# Nanobody variants against a Knr4/Smi1-like protein

The target is a Knr4/Smi1-like domain-containing protein from Pseudomonadota.

Target sequence: MSIQDVLKDGQLNEGASSAAIQAAIAALGRSLPSDYLQFIGEHDGGEGFIGDNYLILWSSGELATFNHEYEVEQYAPGIVLFGSDGGGEGYGFDTREASMPVVRIPFIGMNLRYATRVAENFNDLLVQLAK

Starting nanobody, numbered sequentially along the chain: EVKLVESGGGLVQPGGSLRLSCAASGSSVSLNQMGWYRQTPGKQRDLVADIASSGTGNYGDSVKGRFTISRDNTKNTVYLQMNSLKPEDTAVYYCYGITLQGRPYWGQGTQVTVSS

Predicted structure:
Amino acid sequence: MSIQDVLKDGQLNEGASSAAIQAAIAALGRSLPSDYLQFIGEHDGGEGFIGDNYLILWSSGELATFNHEYEVEQYAPGIVLFGSDGGGEGYGFDTREASMPVVRIPFIGMNLRYATRVAENFNDLLVQLAK
Amino acid sequence: EVKLVESGGGLVQPGGSLRLSCAASGSSVSLNQMGWYRQTPGKQRDLVADIASSGTGNYGDSVKGRFTISRDNTKNTVYLQMNSLKPEDTAVYYCYGITLQGRPYWGQGTQVTVSS
């Protein structure tokens, strides 16, 4: 499923270069799921509606900075944020599991106990939001 | 550049009230979410309250029923009315704002001390 087939009222950025992707991985200090990396190689972030759900995807250059600014390592260790629902909750990968499922977690008052699993992986997130 | 300026902190007796204000300034500022968290030395950050531009508020469990958040979008200002204050409410209270894109902005904090 291509995000271009389901995204409405928004736009997608150009793809990130291999160098930009490697810089983001190095700045985060950890690997990211392969389906997400393929996606940012095609579209380095963007935003829009998928079904009735708004999705904001951060660019590769924003990932380390935003995760640092939210102090995710301290408040939700193991989570790597990559976007937002536009309503105060973030989407992130749960790297405590090898499959790195997608969780939704509040930006403020962030804590692992408020993380809700919403998809099995990045591509599945797009399927779930489109329902 | 967005700047958040808190005011209204101070010393108050148990059972008392305080009203915190946080004004956002900076050209072209649009903060989708504004609110407060608090931090006591040696403890984790605690959500106090936040409010969307729509006016929908959200509260941490420890303050629900005692604190009220409100927002004036024309002044880019968020308010926290704190009633029935207890010694455990003693903390530095930080204002925050989050843009639609998800970028956070943090205030410098204001001290609230509840002590007899």

All structures and binding effects are computed predictions, with no experimental measurement behind them.

## P104R

The first variant puts arginine in place of the binder's CDR3 proline, which rests against E69 and Y70 on a target helix. The predicted verdict on P104R is destabilizing for binding. No reliable bound arrangement emerges, so the starting design remains the incumbent, the best design so far. The proline ring may both fit this surface and stiffen the loop.

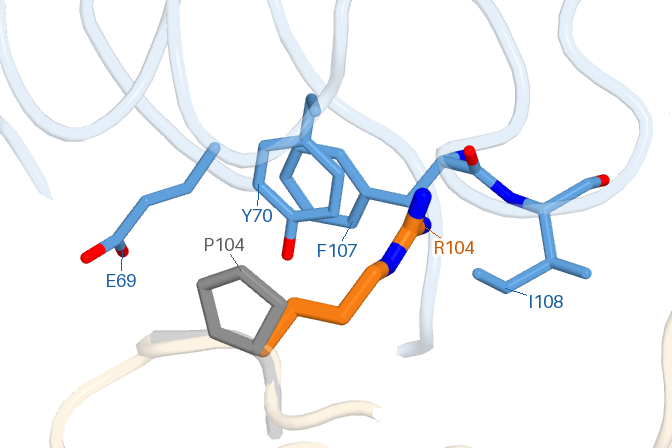
P104R laid onto the earlier design's pose, with the old side chain gray, the new one orange, and target E69, Y70, F107 and I108 blue. Here and below, any dashes link polar atoms that lie close in one sampled model; the discussion ignores those that don't recur across predictions.

## Q101L

In CDR3, Q101 hydrogen-bonds to target E47 and, through its own backbone, to target W58. What Q101L is predicted to do to binding is weaken it. The variant cannot be placed with confidence, plausibly because a leucine side chain offers the acidic E47 no hydrogen bond.

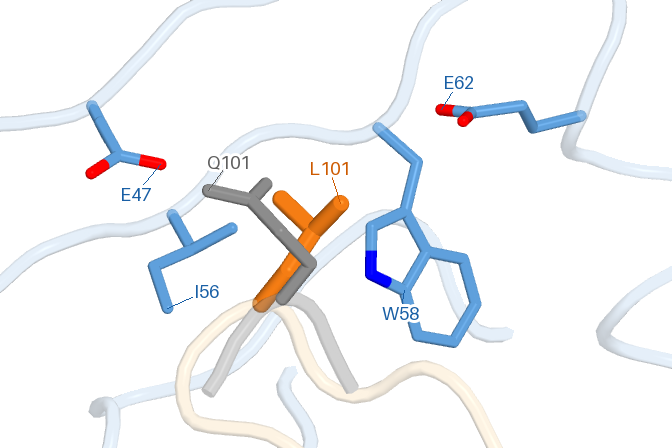
Q101L with target E47, I56, W58 and E62.

## I98V

This mutation shortens a CDR3 isoleucine that lies against target F107 and I108. Following I98V, the target is expected to be bound less well than by the incumbent. The new contacts are uncertain, but valine may fill this hydrophobic site less completely.

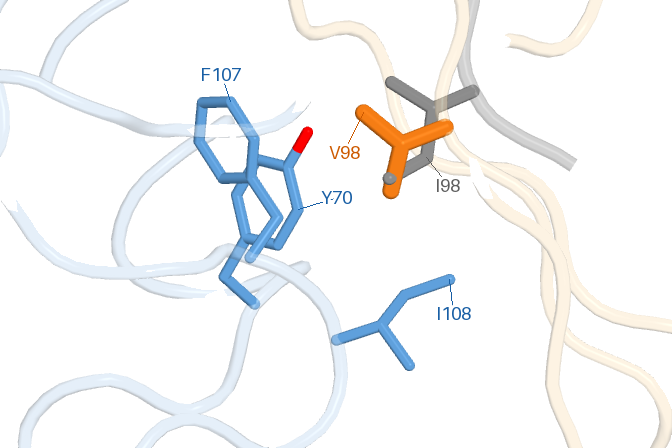
I98V with target Y70, F107 and I108.

## Q101R/P104R

Arginines replace CDR3 residues Q101, which bonds to target E47 and W58, and P104, which touches target E69 and Y70. In the modelling, Q101R/P104R seems to hurt binding. No dependable complex results. P104R is unfavorable alone and could explain the loss, so the effect of Q101R stays open.

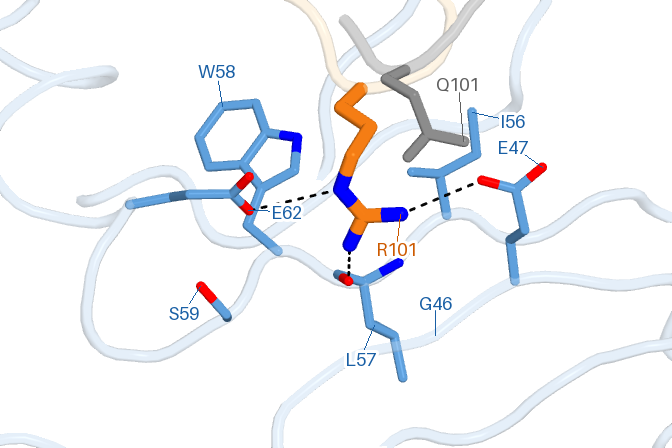
The Q101R mutation with target G46, E47, I56, L57, W58, S59 and E62.

## N32F/L100E

N32 in CDR1 hydrogen-bonds to the backbone of target G86, while L100 in CDR3 contacts target I56 and G86. The computed verdict on N32F/L100E is destabilizing for binding. The pose is unresolved. Phenylalanine cannot keep the side-chain hydrogen bond, and glutamate may be repelled by target E47, but neither mutation is isolated.

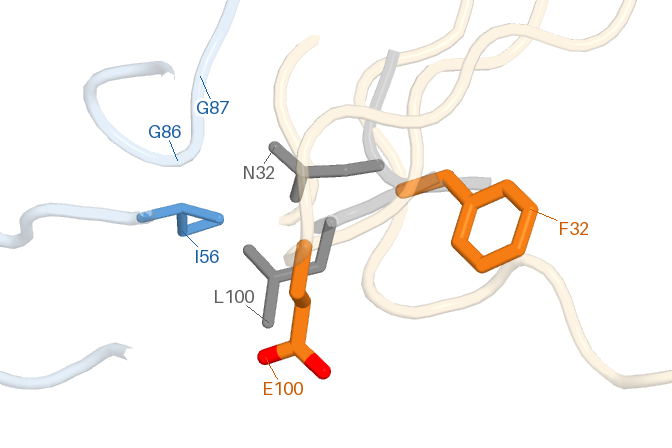
N32F/L100E with target I56, G86 and G87.

## A52Y

Tyrosine replaces a CDR2 alanine that has no lasting contact with the target. The predicted effect of A52Y on binding is to strengthen it. Y52 lies against target G87 and hydrogen-bonds to the backbone of G87 and G88, although binder R45 loses its hydrogen bond to target Y75.

Glycines leave a loop's backbone accessible, which probably suits a flat ring tipped with a hydroxyl, whereas alanine appears too short to reach. A52Y is carried forward in the new incumbent.

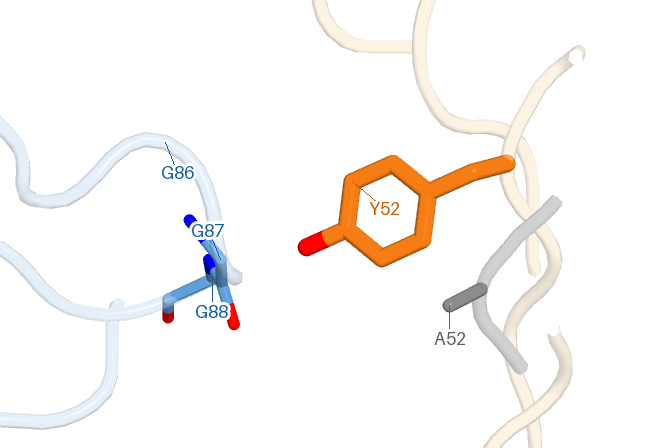
A52Y with target G86, G87 and G88.

## R103N

In the incumbent's CDR3, R103 leans on target F66 and E69 and forms a salt bridge with E69. Following R103N, the target is predicted to be bound far more weakly. The variant has no well-defined placement. Asparagine is short and neutral, so it likely gives up both the charge pairing and the contact along the helix.

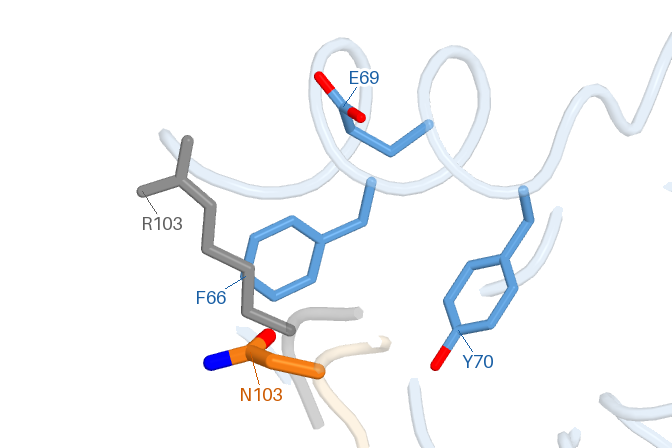
R103N with target F66, E69 and Y70.

## I98S

Serine replaces binder I98, which now contacts target F107. Computationally, I98S seems to hurt binding severely. Its contacts cannot be assigned, though a small polar side chain is presumably a poor partner for the phenyl ring.

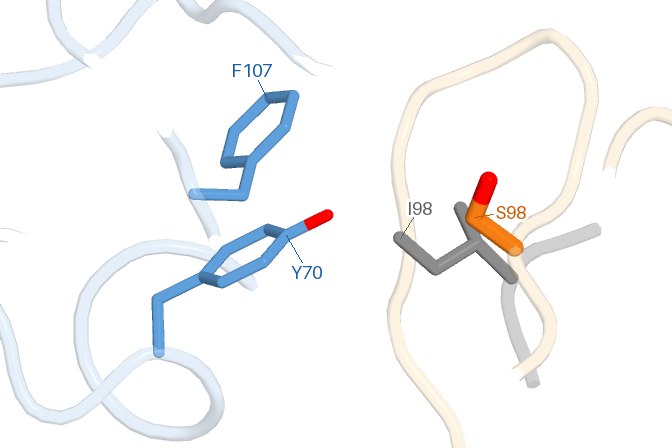
I98S with target Y70 and F107.

## R103Y/P104V

These CDR3 neighbors together cover target F66, E69 and Y70, with R103 supplying the salt bridge to E69. R103Y/P104V is judged strongly destabilizing for predicted binding. No trustworthy pose is obtained. Aromatic and aliphatic surface apparently cannot replace the charge and the rigid ring, although the share of each mutation is unknown.

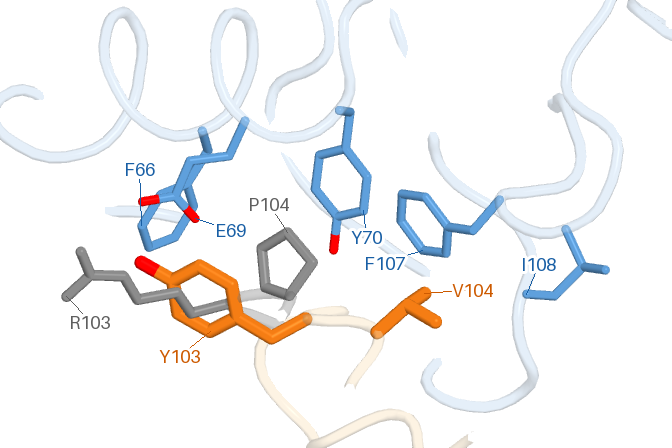
R103Y/P104V with target F66, E69, Y70, F107 and I108.

## I98M

Here binder I98, beside target F107, becomes an unbranched, flexible methionine. What I98M does to modelled binding is weaken it greatly. The bound geometry is uncertain. With valine and serine also unfavorable, the position seems to depend on isoleucine's particular size and shape as well as its hydrophobicity.

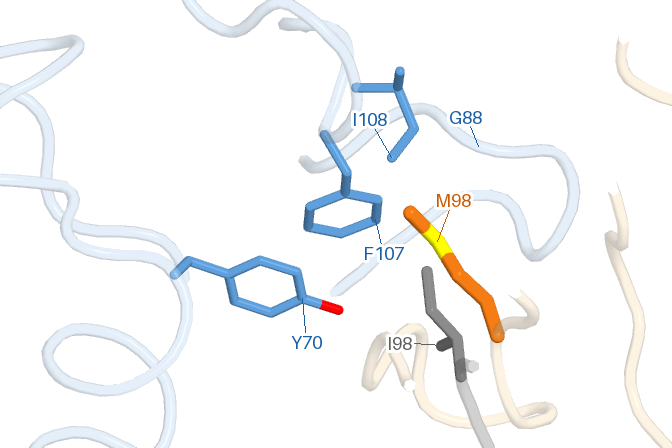
I98M with target Y70, G88, F107 and I108.

## Q33Y/P104R

Q33 in CDR1 only grazes target G88, and P104 in CDR3 sits against target E69 and Y70. Following Q33Y/P104R, the target is expected to be bound far less well than by the incumbent. No clear binding mode appears. Losing the proline may be enough to explain this, so little can be concluded about Q33Y.

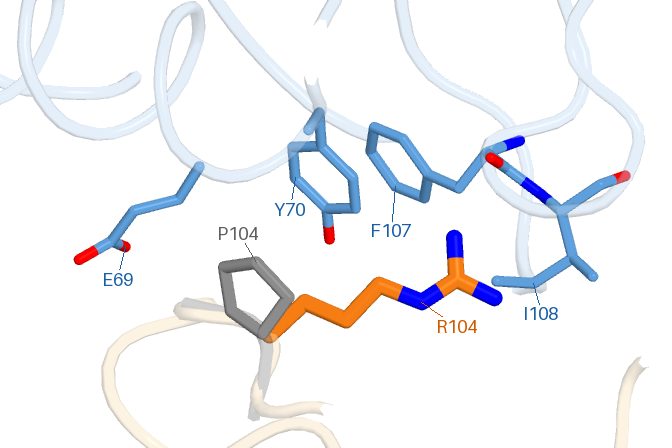
The P104R mutation laid onto the earlier design's pose, with target E69, Y70, F107 and I108.

## Y52F/L100K

Binder Y52 hydrogen-bonds to the backbone of target G87 and G88, while binder L100 now just brushes target E47 and I56. In the prediction, Y52F/L100K seems to hurt binding badly. Neither new side chain can be located reliably. Removal of the tyrosine hydroxyl is a plausible cause, but this variant alone cannot separate the mutations.

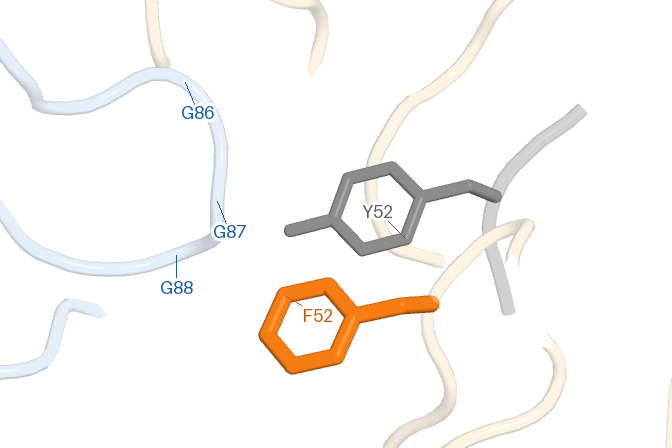
The Y52F mutation with target G86, G87 and G88.

## L100K/Q101R

In CDR3, L100 makes marginal contact with target E47 and I56, and Q101 hydrogen-bonds to target E62 and, through its backbone, to W58. The predicted verdict on L100K/Q101R is strongly stabilizing for binding. K100 forms a salt bridge with target E47. R101 forms salt bridges with target E47 and E62, hydrogen-bonds to the backbone of target L57 and keeps the bond to W58.

Long, positive side chains probably complement this acidic patch, and both mutations join the incumbent with shared credit. Each appeared earlier in a losing pair, which suggests that their partners there, P104R and Y52F, were responsible, unless K100 and R101 help only together.

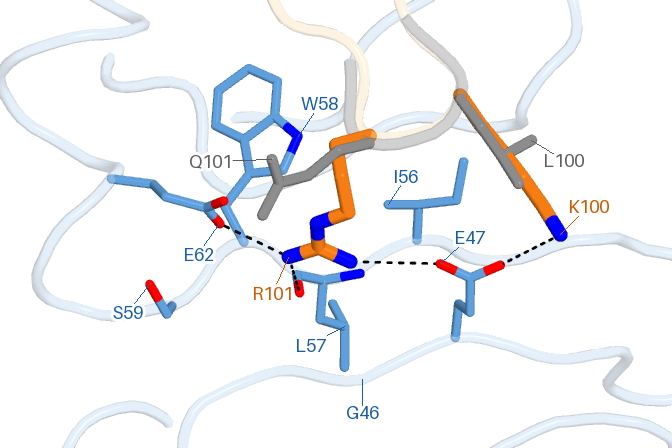
L100K/Q101R with target G46, E47, I56, L57, W58, S59 and E62.

## R103K/P104K

Lysines replace binder R103, which touches target F66 and pairs with E69, and binder P104, which meets target E69 and Y70. The expected effect of R103K/P104K on binding is to weaken it sharply. The complex is poorly defined. Positive charge alone appears insufficient here, and the loss could reflect the missing guanidinium group, the missing proline or both.

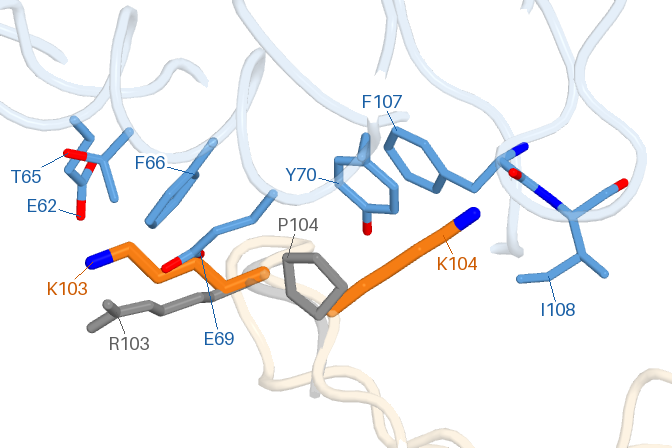
R103K/P104K laid onto the earlier design's pose, with target E62, T65, F66, E69, Y70, F107 and I108.

## R103G

Glycine removes the binder side chain that lies along target F66 and E69. Following R103G, the target is predicted to be held far more weakly than by the incumbent. No convincing placement is found. As with asparagine, the salt bridge and helix contact are probably lost, and glycine may also loosen CDR3.

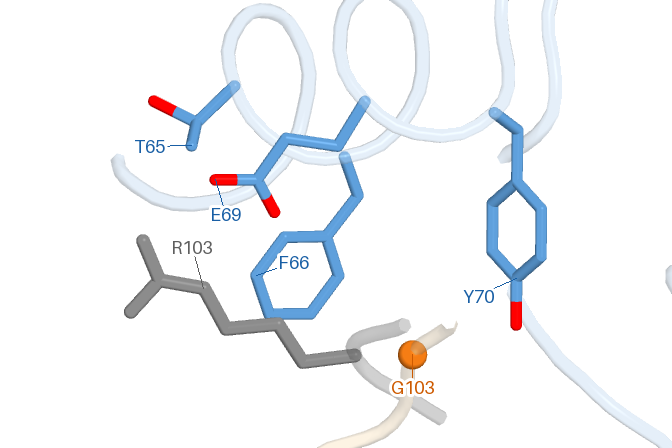
R103G laid onto the earlier design's pose, with target T65, F66, E69 and Y70.

## P104G

This mutation exchanges the binder's constrained proline, next to target E69 and Y70, for the most flexible residue. As modelled, P104G seems to hurt binding greatly. The pose is again uncertain. Glycine adds neither bulk nor charge, so the result points to a need for the ring's own contact or rigidity.

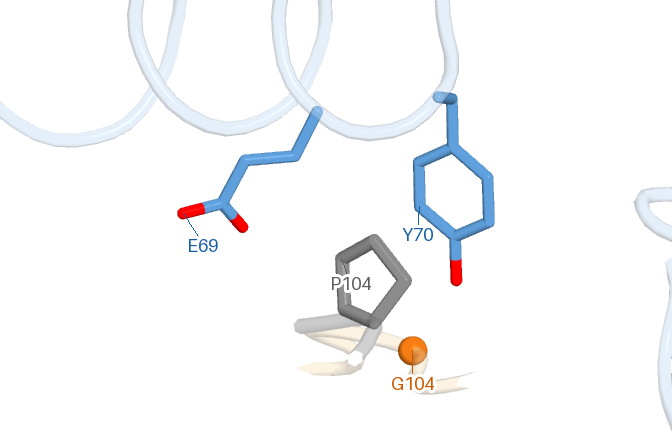
P104G with target E69 and Y70.

## P104R with Y52, K100 and R101

Arginine is tried again at binder P104, which still contacts target E69 and Y70 in the incumbent. The computed verdict on P104R is strongly destabilizing for binding. No reliable interface can be described. The gains elsewhere apparently do not make the proline dispensable, even for a residue that could in principle pair with target E69.

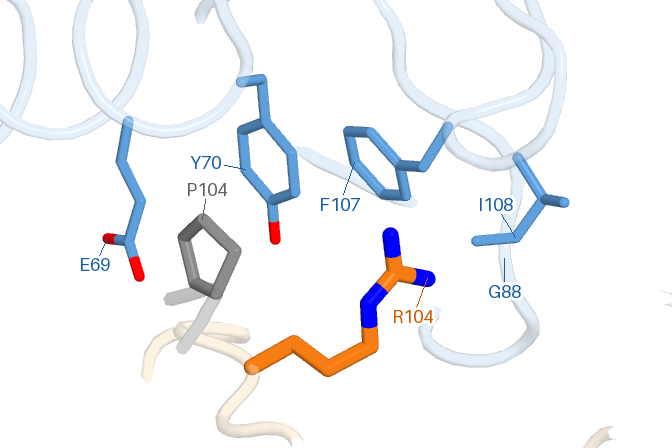
P104R with target E69, Y70, G88, F107 and I108.

## S54D

Aspartate replaces a CDR2 serine that makes no persistent contact with the target. What S54D is predicted to do to binding is strengthen it. D54 makes no consistent contact either, while binder framework residue R45 gains a hydrogen bond to the backbone of target Y70. Contacts at position 54 do not explain the gain, which may be indirect. S54D is kept.

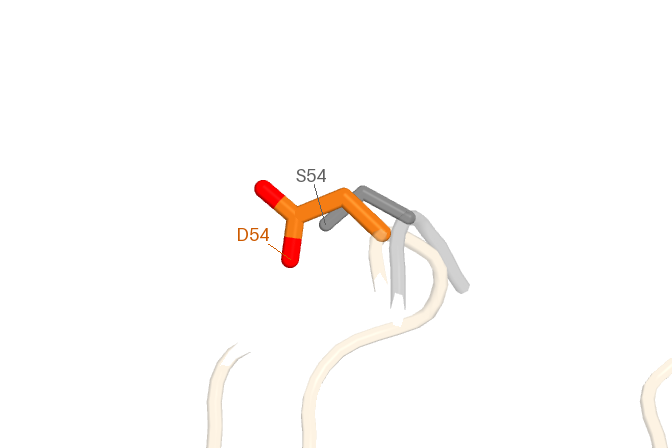
S54D, with no target residue near enough to be drawn.

## A52Y/S54D/L100K/Q101R

The best design overall carries A52Y/S54D/L100K/Q101R. It ranks far above the start in predicted binding, and its interface is modelled with confidence.

Final sequence: EVKLVESGGGLVQPGGSLRLSCAASGSSVSLNQMGWYRQTPGKQRDLVADIYSDGTGNYGDSVKGRFTISRDNTKNTVYLQMNSLKPEDTAVYYCYGITKRGRPYWGQGTQVTVSS

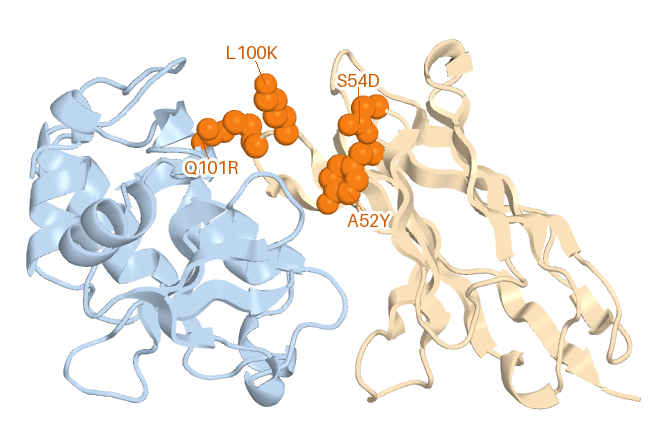
The whole final complex, with the target pale blue, the binder pale orange and the side chains that differ from the start as orange spheres.

## What the predictions favor

The predictions favor a CDR3 that matches the target's acidic residues in both charge and shape. Binder R101 pairs with target E47 and E62, and binder R103 pairs with target E69 while resting on F66. K100 is favored together with R101, although its salt bridge is not among the final design's main contacts. Binder P104 and the backbone of G102 meet the target helix at Y70. In CDR2, the preferred residues are tyrosine at 52, reaching the backbone of target G87 and G88, and aspartate at 54, for unclear reasons.

Unvaried binder residues complete the interface. L47, Y96 and W106 give target I108 hydrophobic and aromatic partners, and W106 also engages target E69 and Y70. Binder R45 pairs with target E71, while binder Q39 and Q44 hydrogen-bond to target Y75 and N111, respectively.

The predictions disfavor every tested replacement of binder I98, R103 or P104, as well as leucine at 101. Evidence against Y52F, N32F, Q33Y and L100E is weaker because it comes only from paired mutations. Added positive charge is favored where it faces target E47 and E62, but not at the expense of the binder's proline at 104.